Fitting a nanobody to a bacterial tetraphosphatase

A protein surface that mixes oily side chains, charges and exposed backbone poses a chemical problem: a binder must cover the nonpolar parts without stranding polar groups away from water. The site considered here, formed by helices and loops of the symmetrical bis(5'-nucleosyl)-tetraphosphatase of an Acholeplasmataceae bacterium, presented such a mixture. All structures and binding outcomes below were computed predictions, and none came from an experiment.

The target sequence was: MDYKVLMLKKLRSYPKRINHTLNVLERALELGKLYNASLEVLEVASLLHDITKYHTKEEHLNLVKDESILKCYDESLHHSISAYYYAKEIGIKDAKILEAIRYHIWGKVEMNLETMILVVSDYTEKDRKFKEAKTAYKIAKEDIVKGYLYIMEKTMEYLIKNNINPHKEQIKVYNYYKEKCKGEIDARKNS

The starting binder, a 125-residue nanobody, was: QVQLVESGGGLVQTGGSLRLSCAASGRTFSLLLMGWFRQAPGKEREFVSSISLYISSTFYANSVKGRFTISRDNAKNTVYLQMNSLKAEDTAVYYCAAAIGFGPRRGLPSAYDYWGQGTQVTVSS

The two are predicted to dock like this:
């Protein structure tokens, strides 16, 4: 199946989303080459990660089938869940592709390397105009885990400044990786 | 401070199998990568395989894909290299290596912060 053609068709009314998706793909393949990750996984997961972004609540539910799953997450996260089910529906069986789509917003504990690369690529794609995206990209080229942690810190800081509590799952995943990398962020500040 | 101790080397015939172990001790909580390099007489140390300890990722040199399998214990302090279908060109000293970061060049010795003393693997025809 040609997933690029599928994405272009499904998102045809949303040219900014198409551009974002292609930029994420470009960054994911760049980082994937750098880290010797699976380029096939990254290509398919990048192309499909936002495929259900503009689905209605009913369309998300038609894919997920279980409203209780969607109720665990705020509406801005529903597309990662419904895109996972969409990918399964169109015949994708590769567990790494499915994981990357499902968890592309903030990852999971013990995530595949490709999942972490997609999380970073989504935040750092070339048309992101904010300073934190450029900084995250520079860090990620040197250490993918430190780049990921920087992104989680900045997204959670943004939410807190806007009086929004980060999701418990995001905090759990952040703390998991932060405990493995304790002290390394401080070392970068001193250099 | 981390210390790495390899075991499991030895003499084996072509087509045989060996399992190498690398036990890490000391401040192991910060280790993100562990892996294996090898050095044959007169050659440079070359990458064999690596495993990430808290991210699901394995990486293999092309020369060992399909024959070697890297794995880890549940505590992530011991890494194993299962070597099957051994060939004469696999003869080398095998070194365990570990890193506190997850940089891009896992196939280069410079990506690793700690090294073991090595274990000899000899494959006879």
């Amino acid at each position: 199946m040609d997933y690029k053609v599928l994405m272009l068709k499904k998102l045809r009314s949303y040219p900014k989303r198409i551009n974002h998706t292609l930029n994420v793909l470009e960054r994911a393949l760049e980082l994937g080459k750098l880290y010797n990750a699976s380029l096939e996984v990254l290509e398919v997961a990048s192309l499909l990660h936002d495929i259900t972004k503009y689905h209605t609540k009913e369309e998300h539910l038609n894919l997920v089938k279980d409203e209780s799953i969607l109720k665990c997450y705020d509406e801005s996260l529903h597309h990662s869940i419904s895109a996972y089910y969409y990918a399964k529906e169109i015949g994708i069986k590769d567990a790494k592709i499915l994981e990357a789509i499902r968890y592309h917003i903030w990852g999971k504990v013990e995530m595949n390397l490709e999942t972490m690369i997609l999380v970073v690529s989504d935040y750092t794609e070339k048309d992101r105009k904010f300073k934190e995206a450029k900084t995250a990209y520079k860090i990620a080229k040197e250490d993918i885990v430190k780049g990921y942690l920087y992104i989680m810190e900045k997204t959670m800081e943004y939410l807190i400044k806007n009086n929004i509590n980060p999701h418990k799952e995001q905090i759990k995943v952040y703390n998991y990786y932060k405990e493995k990398c304790k002290g390394e962020i401080d070392a970068r500040k001193n250099s | 401070q981390v210390q790495l101790v390899e075991s499991g080397g030895g003499l084996v015939q072509t087509g045989g199998s060996l399992r190498l172990s690398c036990a890490a001790s000391g401040r192991t909580f910060s280790l993100l990568l562990m892996g294996w390099f090898r050095q044959a007489p007169g050659k440079e140390r070359e990458f064999v395989s690596s495993i990430s300890l808290y991210i699901s990722s394995t990486f293999y040199a092309n020369s060992v894909k399909g024959r070697f399998t890297i794995s880890r214990d549940n505590a992530k302090n011991t890494v194993y290299l299962q070597m099957n279908s051994l060939k004469a060109e696999d003869t080398a000293v095998y070194y365990c290596a570990a890193a506190i970061g997850f940089g891009p060049r896992r196939g280069l010795p410079s990506a690793y912060d700690y090294w073991g003393q090595g274990t000899q693997v000899t494959v006879s025809s």

Residues were numbered sequentially along each chain, not by an antibody scheme. In the starting model, the binder's CDR2 loop lay against target residues including L113, M116 and Y176, while CDR3 met the target around Y35 and I144. Framework residues R72 and K76 formed salt bridges with target E110. Each candidate was made from, and compared with, the best design so far, called the reference.

With Y54->F/I100->P/G103->S/R106->L, the first candidate was predicted to bind far less tightly. In the reference, binder Y54 rested against target Y176 and K180, and binder R106 hydrogen-bonded to the backbone of target Y35, while the other two positions only grazed the surface. The candidate could not be placed reliably, and no single swap could be blamed.

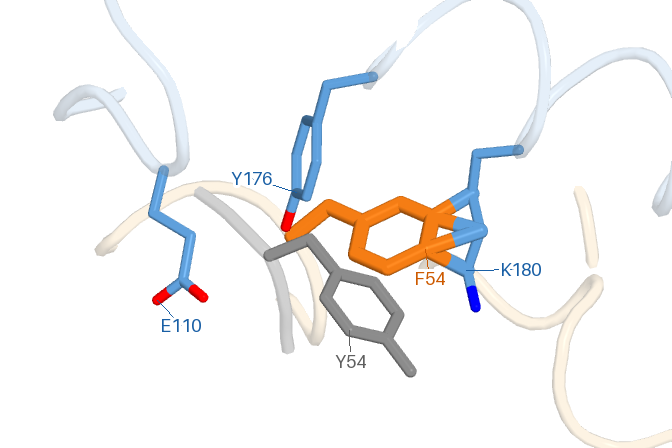
The Y54->F swap near target E110, Y176 and K180, with the old side chain gray, the new one orange and target residues blue. In every panel, a dashed line is a polar contact in that particular model; the text counts only contacts that most of the models share.

The swap I100->H pushed predicted binding upward. Isoleucine at this CDR3 position had scarcely reached target E184, whereas histidine settled against it. A polar ring was plausibly a better neighbor for a carboxylate than a hydrocarbon branch. This candidate became the reference.

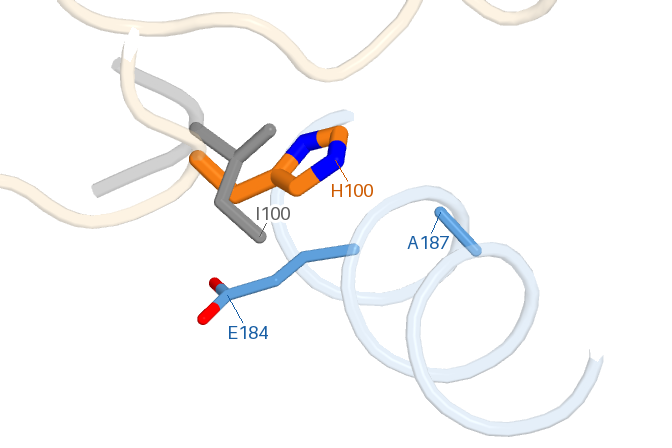
The I100->H swap beside target E184 and A187.

When F29->S/Y54->F/S56->P/H100->I went into the binder, modelled affinity fell sharply, and the swaps were discarded. No dependable pose emerged. Binder S56 had made backbone hydrogen bonds with target M111 and L113, a pairing that proline, lacking an amide hydrogen, could have disrupted. However, the candidate also undid the histidine gain, removed the Y54 hydroxyl and changed the barely engaged F29 of CDR1, so the cause remained unresolved.

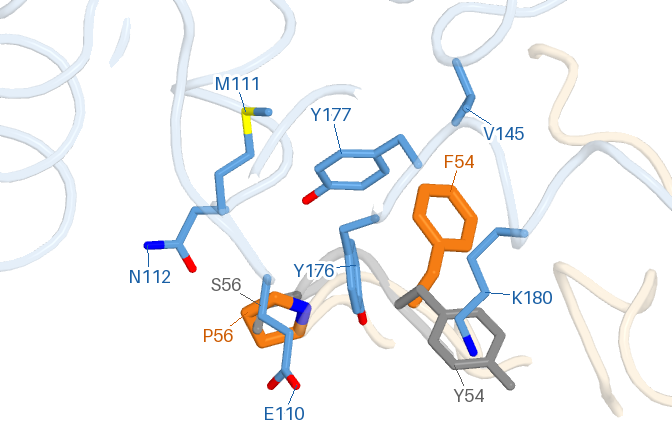
The Y54->F and S56->P swaps among target residues including M111, N112, Y176 and K180.

For F102->Y, the computed verdict was a loss, and the reference stood. In CDR3, F102 sat among target Y35, L113, I144 and V145, with its backbone bonded to target D143 and I144. Tyrosine kept all these contacts, so they did not explain the result.

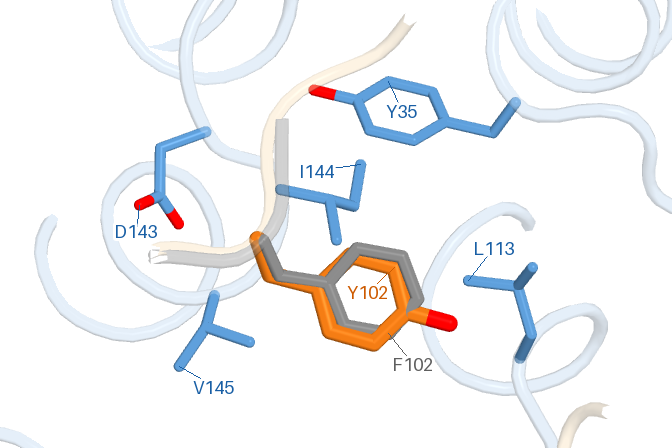
The F102->Y swap among target Y35, L113, D143, I144 and V145.

In terms of predicted binding, R106->V was an improvement over the reference. Valine gave up this CDR3 position's hydrogen bond to target Y35 and only brushed target N36. Elsewhere, binder F59 gained contact with target L113, while binder K76 lost its salt bridge. The added nonpolar packing may have outweighed the polar losses. V106 was carried forward alongside H100.

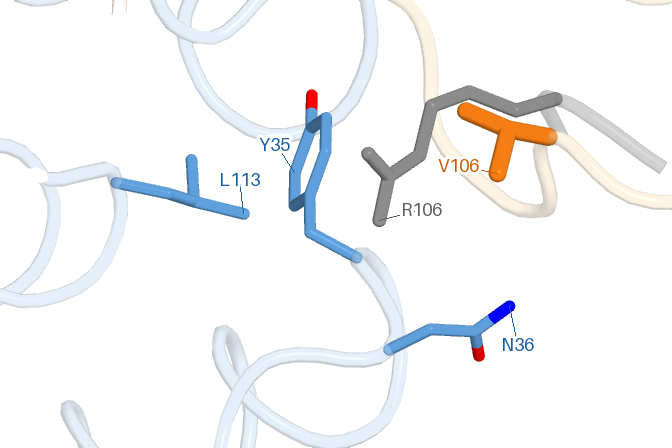
The R106->V swap near target Y35, N36 and L113.

With S57->R, the binder was expected to grip the target far worse. Arginine kept this CDR2 position's contact with target L113 and added a hydrogen bond to the backbone of target N36. However, binder S56 lost its backbone bond to target L113, and binder I55 lost contact with target V145. The long side chain may have won its bond by displacing its neighbors, and serine was retained.

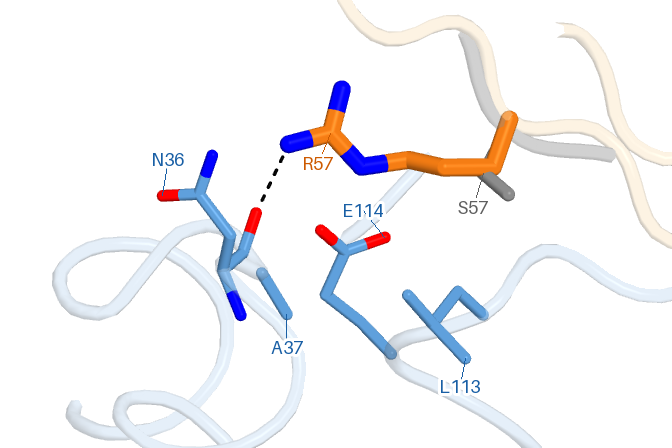
The S57->R swap near target N36, A37, L113 and E114.

With F102->L, the modelled binder appeared to bind less tightly, so phenylalanine stayed. Leucine preserved the packing and backbone bond with target I144 but lost the contacts with target Y35, L113, D143 and V145. Binder R27 also parted from target A187, and binder R105 from target L34. Leucine was apparently too small to span the patch as a ring did.

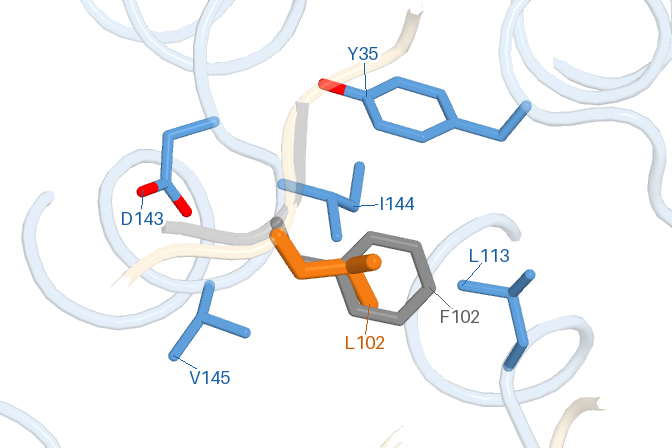
The F102->L swap among target Y35, L113, D143, I144 and V145.

The swap F102->E drove predicted binding steeply downward and was not kept. No trustworthy pose was found. In the reference geometry, glutamate would have put a negative charge among largely nonpolar side chains and near target D143, probably at a high cost in lost hydration.

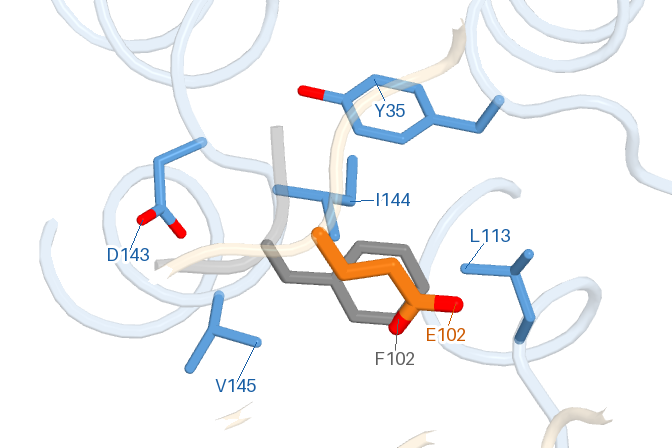
The F102->E variant laid onto the reference pose, with target Y35, L113, D143, I144 and V145.

When R105->W was introduced into CDR3, computed affinity dropped greatly, and arginine remained. Binder R105 had paired backbone to backbone with target L34. Tryptophan could in principle have made the same bond, so its bulk may have disturbed the loop, but the candidate gave no reliable structure in which to check this.

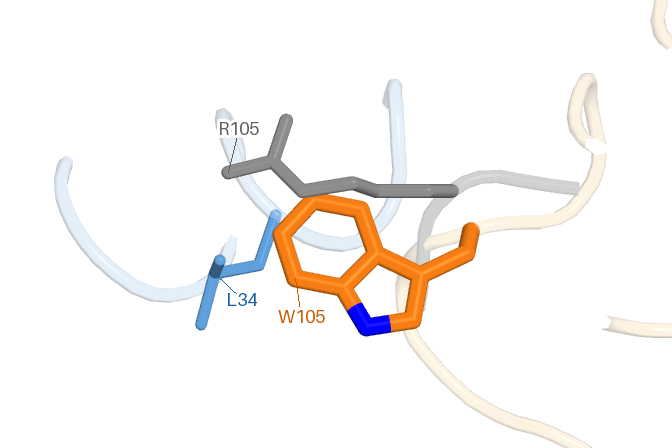
The R105->W variant laid onto the reference pose, with target L34.

For F102->Y, now tried in the reference carrying V106, the predicted verdict was a large loss, and it was again set aside. Tyrosine kept both backbone bonds and most of the packing but no longer lay against target V145, and binder F59 lost target L113. In this background, accommodating the hydroxyl may have loosened the nonpolar cluster.

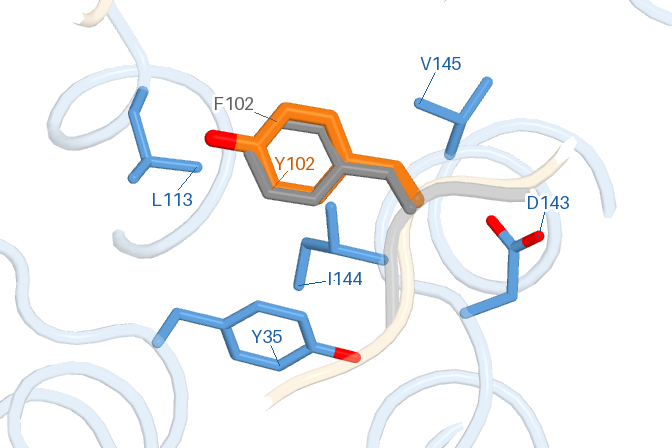
The F102->Y swap with target Y35, L113, D143, I144 and V145.

As to modelled binding, F102->K was a long step backward from the reference and was dropped. Like glutamate, lysine left no convincing pose. That both charges fared badly suggested that the patch around target L113 and I144 needed an uncharged ring, rather than a charge of either sign.

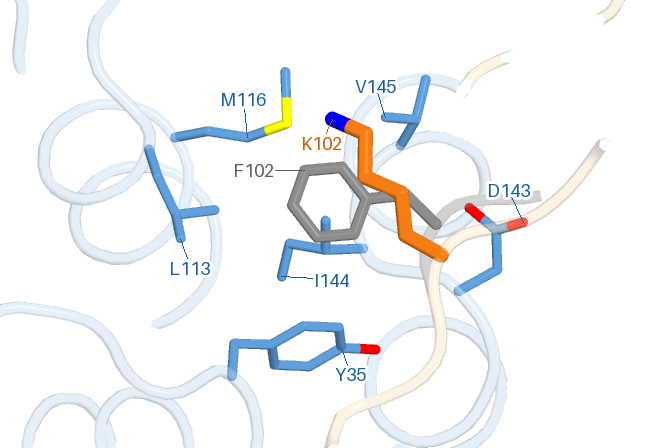
The F102->K variant laid onto the reference pose, with target residues including Y35, L113, M116 and I144.

With Y54->T, the binder's predicted grip was far worse, and the reference was unchanged. Threonine still touched target K180 but lost the packing against target Y176 and the backbone bond to target Y177. Binder F29 gained a backbone bond to target K180, while binder I55 and R105 lost their contacts with target V145 and L34, respectively. A short side chain probably could not replace the broad face of a ring against this helix.

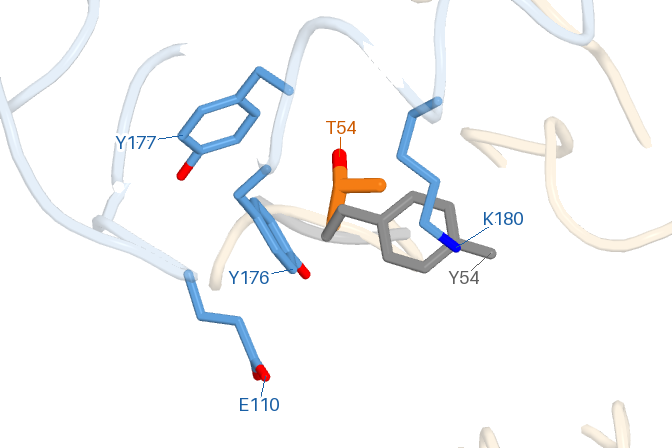
The Y54->T swap near target E110, Y176, Y177 and K180.

With Y54->Q, the binder appeared in the model to bind far less tightly, and tyrosine was kept. The nanobody adopted a different pose, in which glutamine hydrogen-bonded to target K96 instead of meeting target Y176, Y177 and K180. A flexible polar side chain seemed unable to hold the original arrangement.

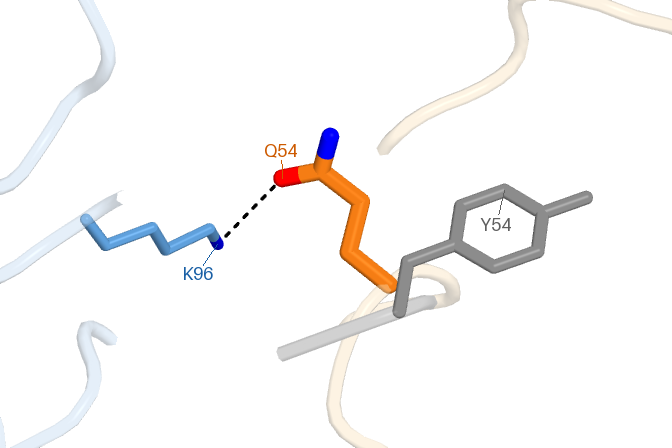
The Y54->Q swap beside target K96, with the old binder laid onto the new pose.

The CDR2 swap F59->P sent computed binding far downward and was discarded. Phenylalanine had lain against target N36 and L113, whereas proline hardly reached N36. Binder V106 gained packing on that asparagine, but binder L32 and F102 both lost target V145. Proline's constrained backbone may have spread the disturbance beyond its own position.

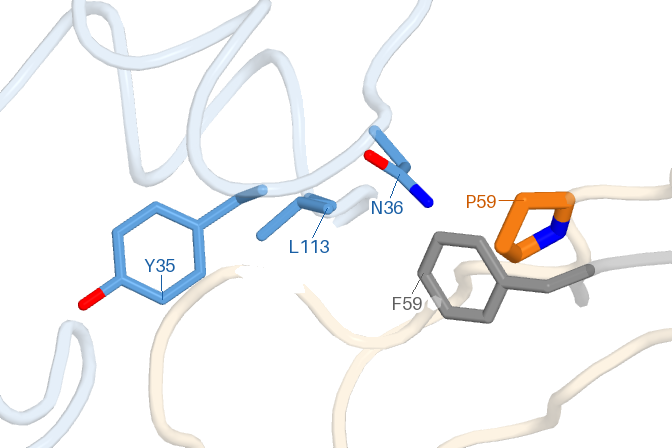
The F59->P swap near target Y35, N36 and L113.

When F59->L/G101->R/F102->Y/V106->R went into the binder, predicted affinity rose, and the candidate became the reference. The restored R106 hydrogen-bonded to the backbones of target Y35 and N36, and its own backbone bonded to N36. Binder L59 kept target N36 but not L113, and binder R101 only skimmed target E142 and D143, although its charge may have suited them. Binder Y102 retained the ring's packing and the backbone bond to target I144, losing the one to D143. Binder R27 and I55 lost contact with target A187 and V145, respectively. Tyrosine at 102 had twice lost alone, and arginine at 106 had been beaten by valine, so the effects probably depended on context, and no one swap could take the credit.

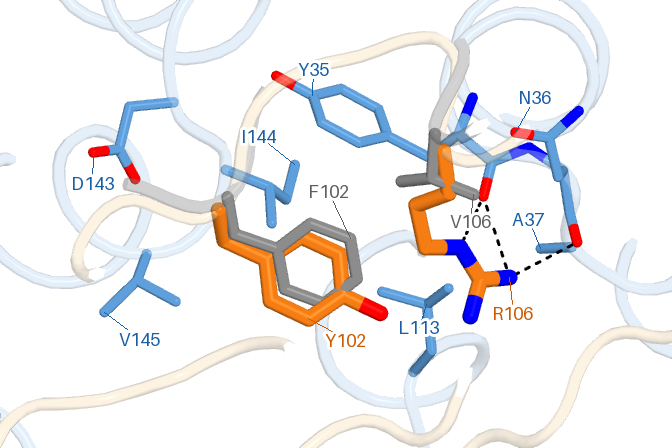
The F102->Y and V106->R swaps among target residues including Y35, N36, L113 and I144.

This candidate was the best overall and was predicted to bind far better than the start, with a confidently modelled interface. Its net changes were F59->L/I100->H/G101->R/F102->Y.

Its sequence was: QVQLVESGGGLVQTGGSLRLSCAASGRTFSLLLMGWFRQAPGKEREFVSSISLYISSTLYANSVKGRFTISRDNAKNTVYLQMNSLKAEDTAVYYCAAAHRYGPRRGLPSAYDYWGQGTQVTVSS

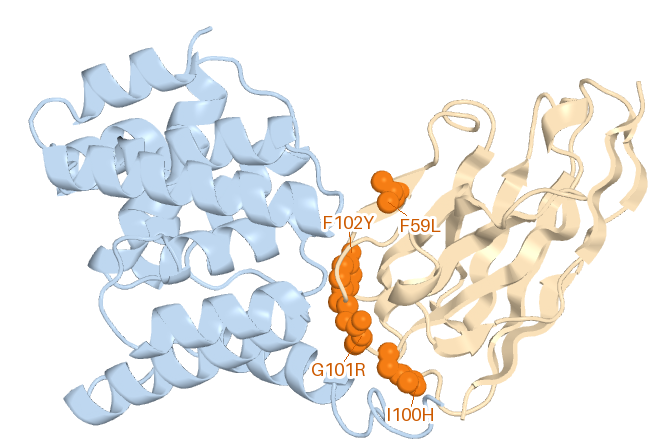
The whole final complex, with the target pale blue, the binder pale orange and side chains that differ from the start as orange spheres.

The predictions favored two aromatic anchors on the binder: tyrosine at 54, against target Y176 and K180, and a ring at 102, among target Y35, L113, I144 and V145. Phenylalanine was preferred at 102 in single swaps, and tyrosine succeeded only in company. Around these anchors, the favored designs kept small serines at 56 and 57, with backbone pairing from S56 to target M111 and L113, and histidine at 100 beside target E184. They also had a nonpolar side chain at 59 against target N36 and arginine at 105 beside target L34, while 106 took valine or arginine according to context. The predictions disfavored charge or a smaller side chain at 102, threonine or glutamine at 54, arginine at 57, proline at 59 and tryptophan at 105.